# Side-chain swaps in a nanobody against a YopX domain protein

A binder for this site had to satisfy greasy and polar chemistry side by side. The target, a bacterial YopX protein domain-containing protein, offered strands bearing exposed phenylalanines among charged and amide side chains, bordered by loops with open backbone groups. Covering the rings risked burying polar neighbours without a partner.

Target sequence: MNTIQYIKDWISNKESFSFFLPDGPQGRPFDKQYLIDGVIENQNGVTIKMSGGIEFEFEGEVQYRDEFCNLIVNGFSVLRYKVNGVVNSEYLEGEFCLNGF

Starting nanobody (VHH): EVQLVESGGGVVQPGGSLRLSCAASGSISDNVMMAWYRQAPGKQRELVALIWGDRPLKSADSVKGRFTISRVNAKDTVYLQMNSLRPEDTALYYCYMFAMEGGRFKSYWGQGTLVTVSS

The two are predicted to dock like this:
Amino acid sequence: MNTIQYIKDWISNKESFSFFLPDGPQGRPFDKQYLIDGVIENQNGVTIKMSGGIEFEFEGEVQYRDEFCNLIVNGFSVLRYKVNGVVNSEYLEGEFCLNGF
Amino acid sequence: EVQLVESGGGVVQPGGSLRLSCAASGSISDNVMMAWYRQAPGKQRELVALIWGDRPLKSADSVKGRFTISRVNAKDTVYLQMNSLRPEDTALYYCYMFAMEGGRFKSYWGQGTLVTVSS
């Protein structure tokens, strides 16, 4: 199965989301739930758009692990966490997690 | 390496109560996600309740109002208080923990504790 298609399917079966950045739970509070507005493929990678002006831009070929309510994304060369169009943080390695219900 | 050990399972009549405990051996962060899952014979494992730190976040609709997940800060133990038990709650109950270690997310599972609800 195509990785991006798997991510889209995983998201489509859930109604509410949160996330963990590669610096883990200590870097971001796990205190809000969001919607995902879309998953957009481009020539350089994939972008996950969330509510609240939040976007995750992944460059490179991403991989995934499905661990029940946690979808882990890795293998990216760059992950940009964007808020309202502004890059808030950037990661060159590590893992990202969507938590969904 | 973290190990999770469940306890508190047993045989109980419909309408009864049980309290499950899950103790983590080893050092864990206060900021982890922990959960209870269950698996009945012939069914897939399903989420029962999920907690972040000491804040419950989600429970299955089938247990809403009957089961309460909790964790006390500074303790490596999560609890599941199960009230008004029904025969359909019969299952093997697993403790689950999700944490970040060395830049990678890692899942831990306990061995399970059996709950049987029968008259």

All structures and changes in binding came from computation, not experiment. Numbering ran sequentially along each chain, without an antibody scheme. Each round made swaps in the binder and was compared with the reference, the best design up to then.

## Round 1: Asn31 to Tyr, Leu50 to Glu, Arg104 to Asn, Phe105 to Arg

Asn31 (CDR1) grazed target Pro25 and Gln26, and Leu50 (CDR2) lay on target Phe101. In CDR3, Arg104 formed a salt bridge with target Glu95, while Phe105 nestled among target Phe20, Ile72, Glu95, Phe96 and Cys97.

With these swaps, the binder's predicted hold loosened drastically, and no reliable pose emerged. Putting charges on hydrophobic patches was a plausible cause, though no swap was isolated.

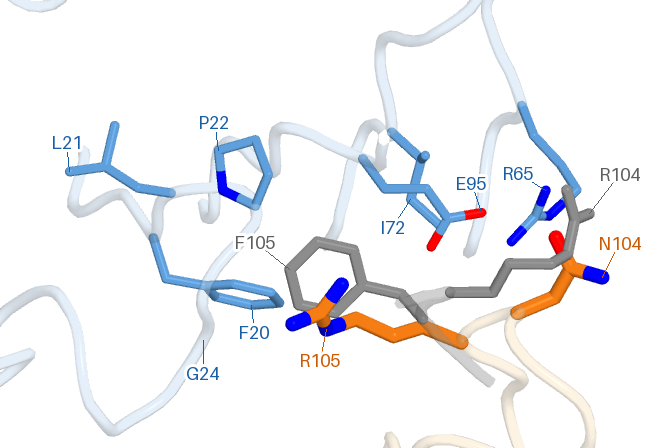
Phe105 to Arg and Arg104 to Asn near target Phe20, Ile72 and Glu95, with old side chains gray, new ones orange and target residues blue. These views use one predicted model apiece and draw its polar contacts as dashes; the text goes by what most predictions agree on, which may be fewer bonds.

## Round 2: Tyr96 to His, Gly103 to Arg, Arg104 to Ser, Ser107 to Arg

All sat in CDR3. Tyr96 brushed target Glu67 and Asn70, Gly103 brushed target Gly94 and Glu95, Arg104 paired with that Glu95, and Ser107 hydrogen-bonded to target Glu67.

This binder was expected to bind far less tightly, and it could not be placed with confidence. Arginines replacing small residues may have crowded the loop despite the nearby acids.

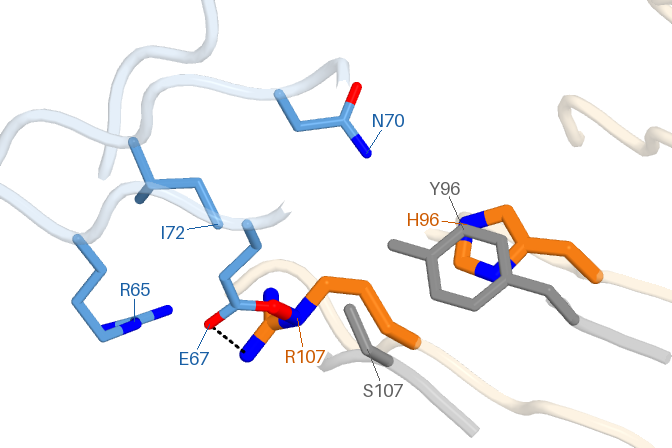
Ser107 to Arg and Tyr96 to His, with target Arg65, Glu67, Asn70 and Ile72.

## Round 3: Trp52 to Tyr

Trp52, in CDR2, rested on target Phe20 and Phe30. The swap to Tyr was evaluated for its predicted effect on binding, and the call was neutral.

Tyrosine kept target Phe30, exchanged Phe20 for Pro25, and hydrogen-bonded to the backbone of Pro25 and Gln26. Binder Met33 lost target Phe30. The gains and losses apparently cancelled, and Trp stayed.

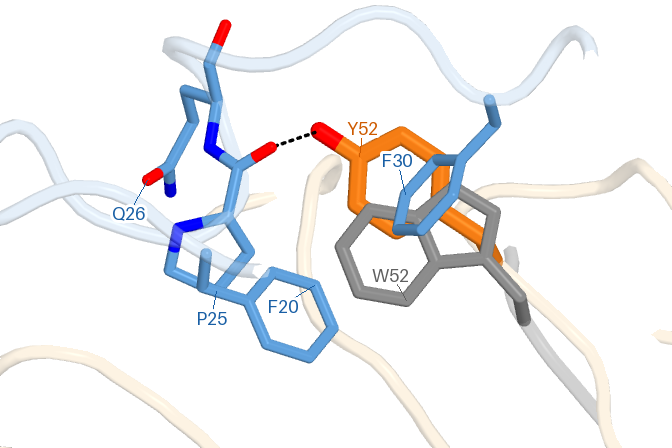
Trp52 to Tyr, with target Phe20, Pro25, Gln26 and Phe30.

## Round 4: Phe105 to Tyr

Phe105 filled the patch around target Phe20 and Ile72, its backbone bonded to target Arg65 and Glu95. With Tyr there, the model said contact should persist essentially unchanged.

The ring kept most of its packing, and the variant added a hydrogen bond to the backbone of target Leu21. That bond may only have repaid the cost of stripping water from the hydroxyl. Phe stayed.

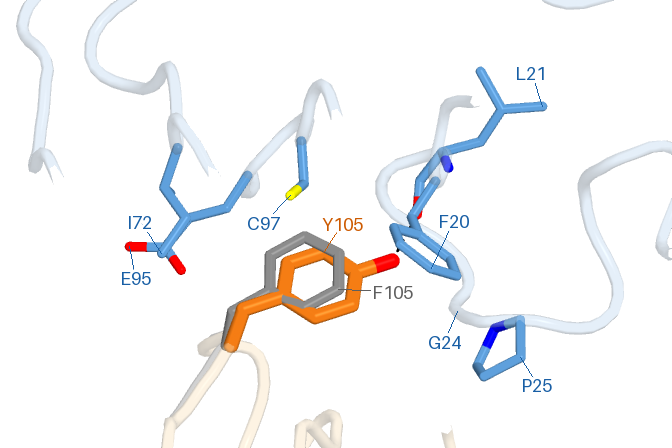
Phe105 to Tyr, with target Phe20, Leu21, Ile72, Glu95 and Cys97.

## Round 5: Lys58 to His

Lys58, in CDR2, leaned on target Phe101. With His, the predicted hold tightened, and this design became the reference.

Histidine also lay against target Phe101, where a flat ring may fit better than a flexible chain. Binder Arg55 gained a salt bridge with target Asp31, and the backbone of binder Leu57 bonded to target Gln33, although binder Met33 lost target Phe30. The benefit may have involved CDR2 settling as a whole.

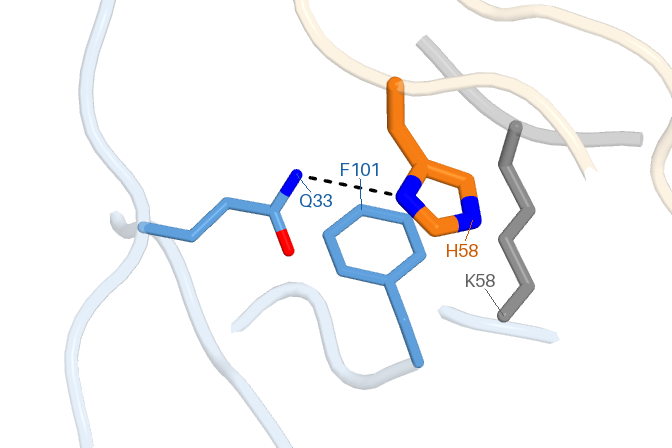
Lys58 to His, with target Gln33 and Phe101.

## Round 6: Arg55 to Asn

Arg55, in CDR2, held that salt bridge with target Asp31. With Asn, the binder was expected to bind about as tightly.

Asparagine merely skimmed target Phe30. The ion pair therefore seemed to be worth little, as is common where water competes for both charges. The reference kept Arg.

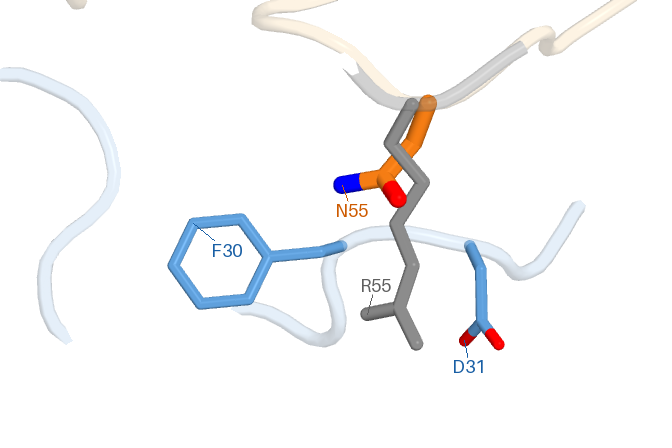
Arg55 to Asn, with target Phe30 and Asp31.

## Round 7: Trp52 to Asn

Trp52 now covered target Phe20, Pro25 and Phe30. The computed call on swapping it to Asn was favorable, and the swap was carried forward.

Asparagine still touched target Phe30 and hydrogen-bonded to its backbone, while framework Arg45 of the binder came against target Phe68. Since tyrosine had made backbone bonds without benefit, the smaller size probably mattered too, perhaps letting the surfaces seat better.

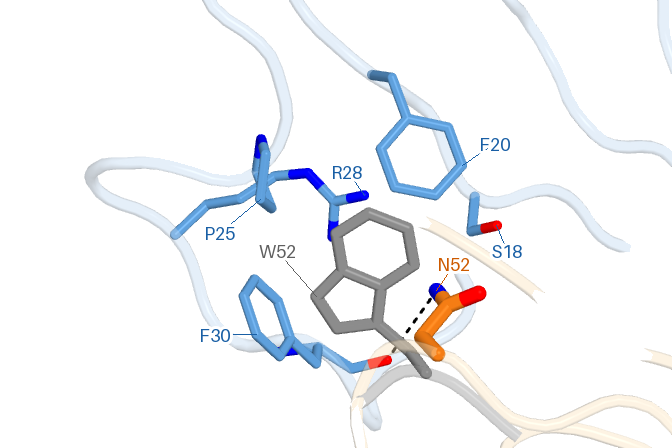
Trp52 to Asn, with target Ser18, Phe20, Pro25 and Phe30.

## Round 8: Met100 to Arg

Met100, in CDR3, rested on target Pro22. With Arg in its place, predicted contact remained about as strong.

Arginine hydrogen-bonded to the backbone of target Leu21 and Pro22 and lay along Gly24. Backbone carbonyls suit a guanidinium group, but these bonds seemingly just offset the lost packing. Met stayed.

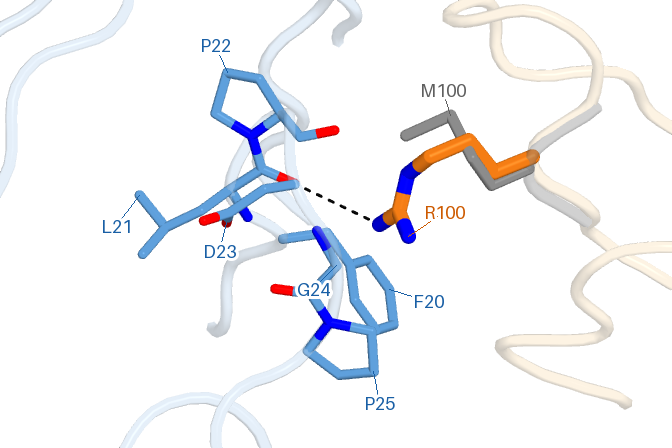
Met100 to Arg, with target Leu21, Pro22, Asp23 and Gly24.

## Round 9: Leu57 to Thr, Tyr96 to Leu, Met100 to Glu, Phe105 to Tyr

Leu57 (CDR2) spanned target Asp31, Lys32, Gln33 and Phe101. Tyr96 hydrogen-bonded to target Asn70, Met100 touched target Pro22, and Phe105 occupied its usual patch.

With this set, the modelled hold loosened. Thr57 and Leu96 found no lasting partner, Glu100 shifted to target Gly24, and binder Asn52 lost target Phe30. Tyr105 had been harmless alone, so suspicion fell on the other swaps.

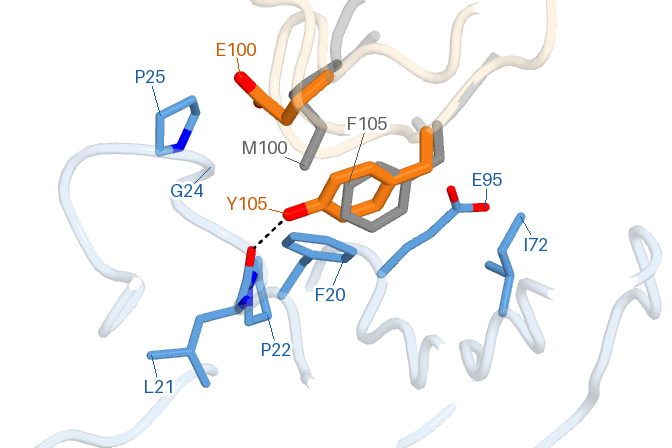
Phe105 to Tyr and Met100 to Glu, with target Phe20, Leu21, Pro22, Gly24 and Ile72.

## Round 10: Met33 to Gln, Pro56 to Val, Leu57 to Ile, Met100 to Arg

Met33 (CDR1) sat on target Phe20, and Pro56 (CDR2) grazed target Asp31. Leu57 stretched from that Asp31 to target Phe101, and Met100 touched target Pro22.

This binder was expected to bind more tightly and became the reference. Binder Gln33 hydrogen-bonded to target Asn70, Val56 had no stable partner, and Ile57 lay on target Gln33 and Phe101. Arg100 bonded to the backbone of target Leu21 and Asp23.

Binder Asn52 left target Phe30 to bond with Ser18 and Asn99, and binder Leu47 reached target Cys69. Better polar pairing across the strands was a plausible reason, but no single swap could be credited, and Arg100 alone had been neutral.

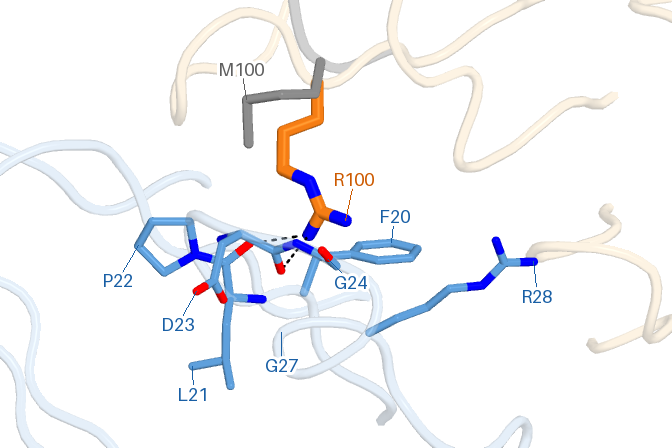
Met100 to Arg, with target Leu21, Pro22, Asp23 and Gly24.

## Round 11: Gly103 to Leu

Gly103, in CDR3, shared a backbone-to-backbone hydrogen bond with target Glu95. The predicted call on Leu was unfavorable.

Leucine touched target Glu93 and Gly94, but the backbone bond disappeared, and binder Arg100 lost its grip on target Leu21 and Pro22. A bulky side chain probably distorted a turn suited to glycine.

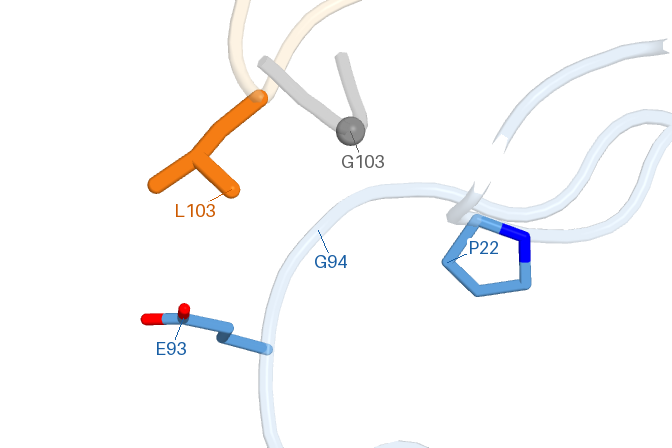
Gly103 to Leu, with target Pro22, Glu93 and Gly94.

## Round 12: Arg100 to Gly

Arg100 lay along target Pro22 and Asp23 and bonded to that loop's backbone. With Gly, the model said contact should weaken sharply.

Glycine made no lasting contact. Farther away, binder Val32 lost target Phe20, Leu47 lost target Cys69, and Asn52 lost target Ser18. Such spread suggested that a more flexible CDR3 had unsettled the whole pose.

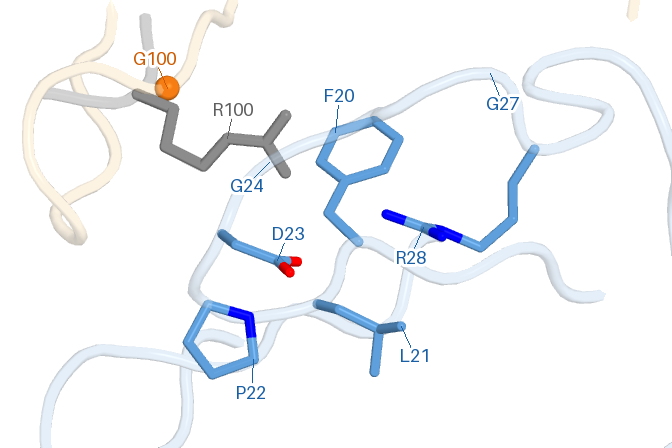
Arg100 to Gly, with target Leu21, Pro22, Asp23 and Gly24.

## Round 13: Asp54 to Leu, Tyr96 to Ser, Phe98 to Pro, Ser107 to Pro

Asp54 (CDR2) sat near the like-charged target Asp31. In CDR3, Tyr96 bonded to target Asn70, Ser107 bonded to target Glu67, and Phe98 pressed on target Phe20, Asn70, Ile72 and Cys97.

With these swaps, the predicted hold loosened severely, leaving no trustworthy pose. Proline lacks a backbone NH, so the prolines may have disrupted the base of CDR3, masking any relief of charge repulsion.

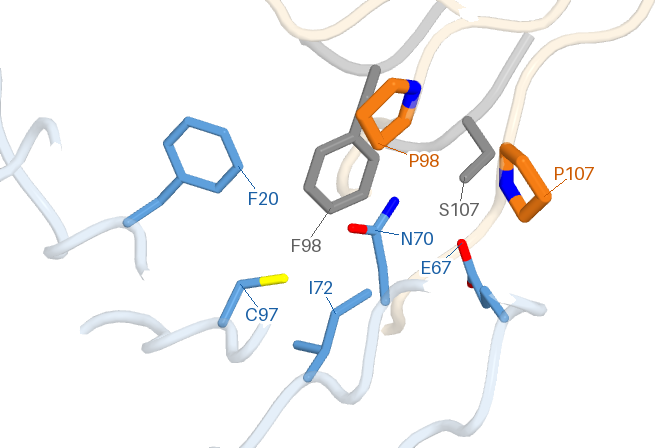
Phe98 to Pro and Ser107 to Pro, with the variant laid onto the earlier design's pose near target Phe20, Glu67, Asn70 and Ile72.

## Round 14: Phe98 to Tyr

Phe98 faced the largely hydrophobic strand surface around target Phe20, Ile72 and Cys97. With Tyr, the binder was expected to bind less tightly.

Tyrosine hydrogen-bonded to target Glu67 and kept Asn70 and Ile72, but left Phe20 and Cys97. Binder Leu47 also lost target Cys69. Accommodating the hydroxyl probably displaced the ring.

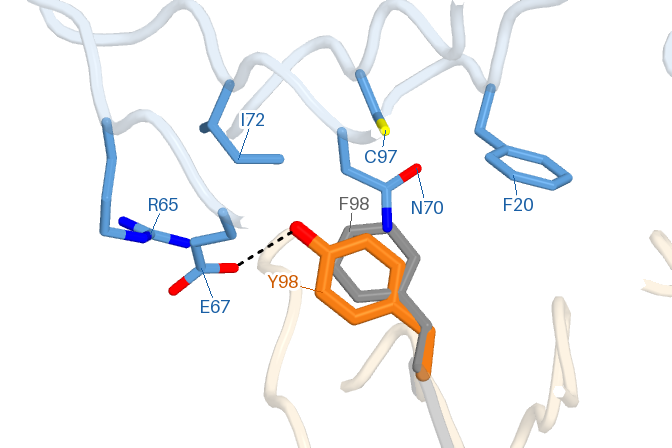
Phe98 to Tyr, with target Phe20, Glu67, Asn70, Ile72 and Cys97.

## Round 15: Arg100 to Tyr

Arg100 engaged the target loop from Leu21 to Asp23. The computed call on Tyr was neutral, so Arg remained.

Tyrosine rested on target Pro22 and bonded to the backbone of Pro22 and Glu95, while binder Gly103 lost its bond to that Glu95. As with Met earlier, positive charge appeared unnecessary here.

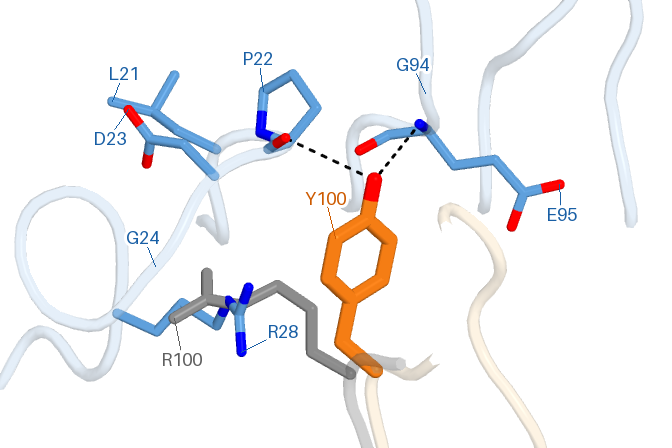
Arg100 to Tyr, with target Leu21, Pro22, Asp23 and Glu95.

## Round 16: Phe98 to Ile

Phe98 packed against target Phe20, Asn70, Ile72 and Cys97. With Ile, the model said contact should hold roughly steady, and Phe was kept.

Isoleucine only brushed target Asn70 and Ile72. However, binder Gln33 reached target Phe20, Tyr96 bonded to target Glu67, and Arg100 bonded to the backbone of target Gly24. Neighbours could apparently compensate for a smaller hydrophobic residue more readily than for an added hydroxyl.

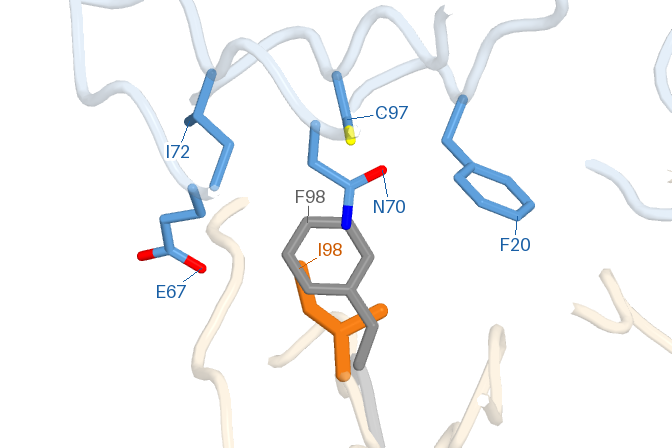
Phe98 to Ile, with target Phe20, Asn70, Ile72 and Cys97.

## Round 17: Gly53 to Ser

Gly53, in CDR2, lightly touched target Arg28. With Ser, the predicted hold was essentially unchanged, and Gly stayed.

Serine met target Gln26, while binder Asn52 lost its bond to target Asn99, seemingly an even trade.

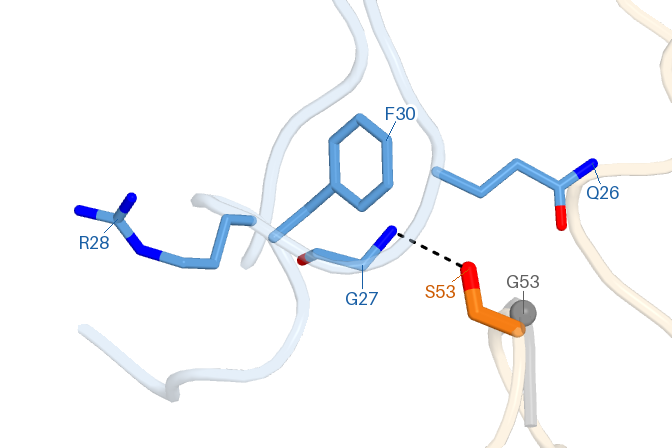
Gly53 to Ser, with target Gln26, Gly27, Arg28 and Phe30.

## Round 18: Asn52 to Tyr, Arg55 to Gly, Phe98 to Leu, Arg100 to Asn

Asn52 bonded to target Ser18 and Asn99, and Arg55 paired with target Asp31. Phe98 covered the patch around target Ile72, and Arg100 held the target's Pro22 loop.

This binder was expected to bind about as tightly, so the reference stood. Tyr52 lay on target Phe20 and bonded to target Gln33 and Asn99. Gly55 had no lasting contact, Leu98 and Asn100 only glancing ones, and binder Ile57 lost target Phe101.

Tyr52 may have compensated, but the contacts did not fully explain the tolerance. Asn100's light touch hinted that glycine's earlier penalty involved loop shape as well as lost bonds.

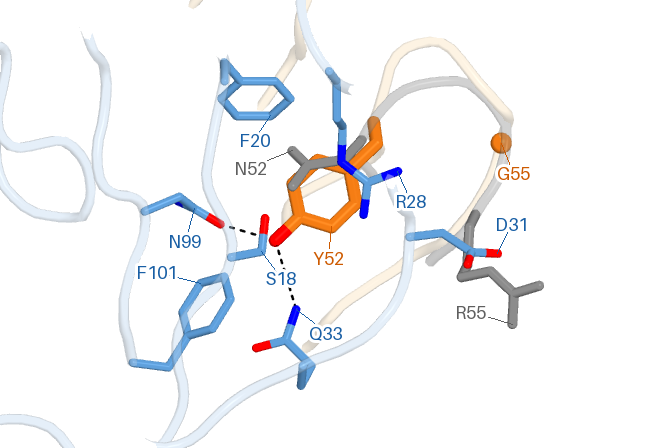
Asn52 to Tyr and Arg55 to Gly, with target Ser18, Phe20, Asp31, Gln33 and Asn99.

## Round 19: Leu50 to Tyr, Asp54 to Glu, Tyr96 to His, Ser107 to Arg

Leu50 lay on target Phe101, and Asp54 sat near target Asp31. Tyr96 and Ser107 hydrogen-bonded to target Asn70 and Glu67, respectively. The predicted call on this set was strongly unfavorable.

Tyr50 moved to target Cys69 and Asn99, Glu54 made a backbone bond to target Asp31, and Arg107 formed a salt bridge with target Glu67. His96 lost steady contact, and binder Leu47 left target Phe101. Uncovering that ring may have outweighed the new bonds, although His96 and Arg107 had also shared in the loss in round 2.

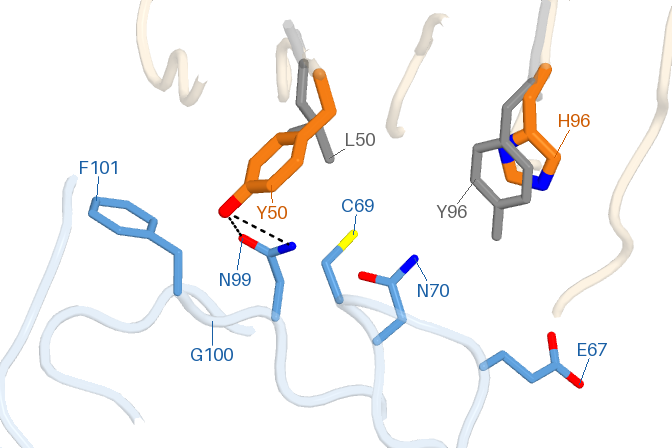
Leu50 to Tyr and Tyr96 to His, with target Glu67, Cys69, Asn70, Asn99 and Phe101.

## The best design

The round 10 design finished best, with a confidently modelled interface and far better predicted binding than the start. It carried Met33 to Gln, Trp52 to Asn, Pro56 to Val, Leu57 to Ile, Lys58 to His and Met100 to Arg.

Final sequence: EVQLVESGGGVVQPGGSLRLSCAASGSISDNVQMAWYRQAPGKQRELVALINGDRVIHSADSVKGRFTISRVNAKDTVYLQMNSLRPEDTALYYCYMFAREGGRFKSYWGQGTLVTVSS

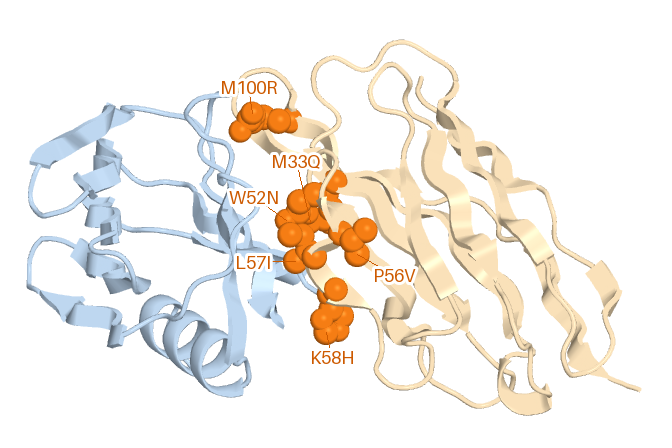
The whole final complex, with the target pale blue, the binder pale orange and side chains that differ from the start as orange spheres.

## What the target wanted from a binder

The predictions favored hydrophobic cover for the target's exposed rings. The patch around target Phe20, Ile72 and Cys97 took Phe or Tyr at binder position 105 and Phe or Ile at 98. Target Phe101 was covered by binder Leu47, Leu50, Ile57 and His58, and target Phe68 by framework Tyr37 and Trp109.

Between these patches, the favored design used neutral hydrogen-bonding groups. Binder Asn52 met target Ser18 and Asn99, binder Gln33 and Tyr96 met target Asn70, and binder Ser107 met target Glu67. Among these, only Asn52 was tested alone. Binder position 100 accepted Met, Arg or Tyr against the target's Pro22 loop, while 103 did better as Gly than Leu.

The predictions argued against Gly100, bulk at 103 and a hydroxyl on the ring at 98. Charges facing the hydrophobic patches, prolines in CDR3, and replacements for Tyr96 or Ser107 appeared only in losing combinations, so they remained suspects. An extra salt bridge or hydrogen bond was not by itself enough to improve predicted binding.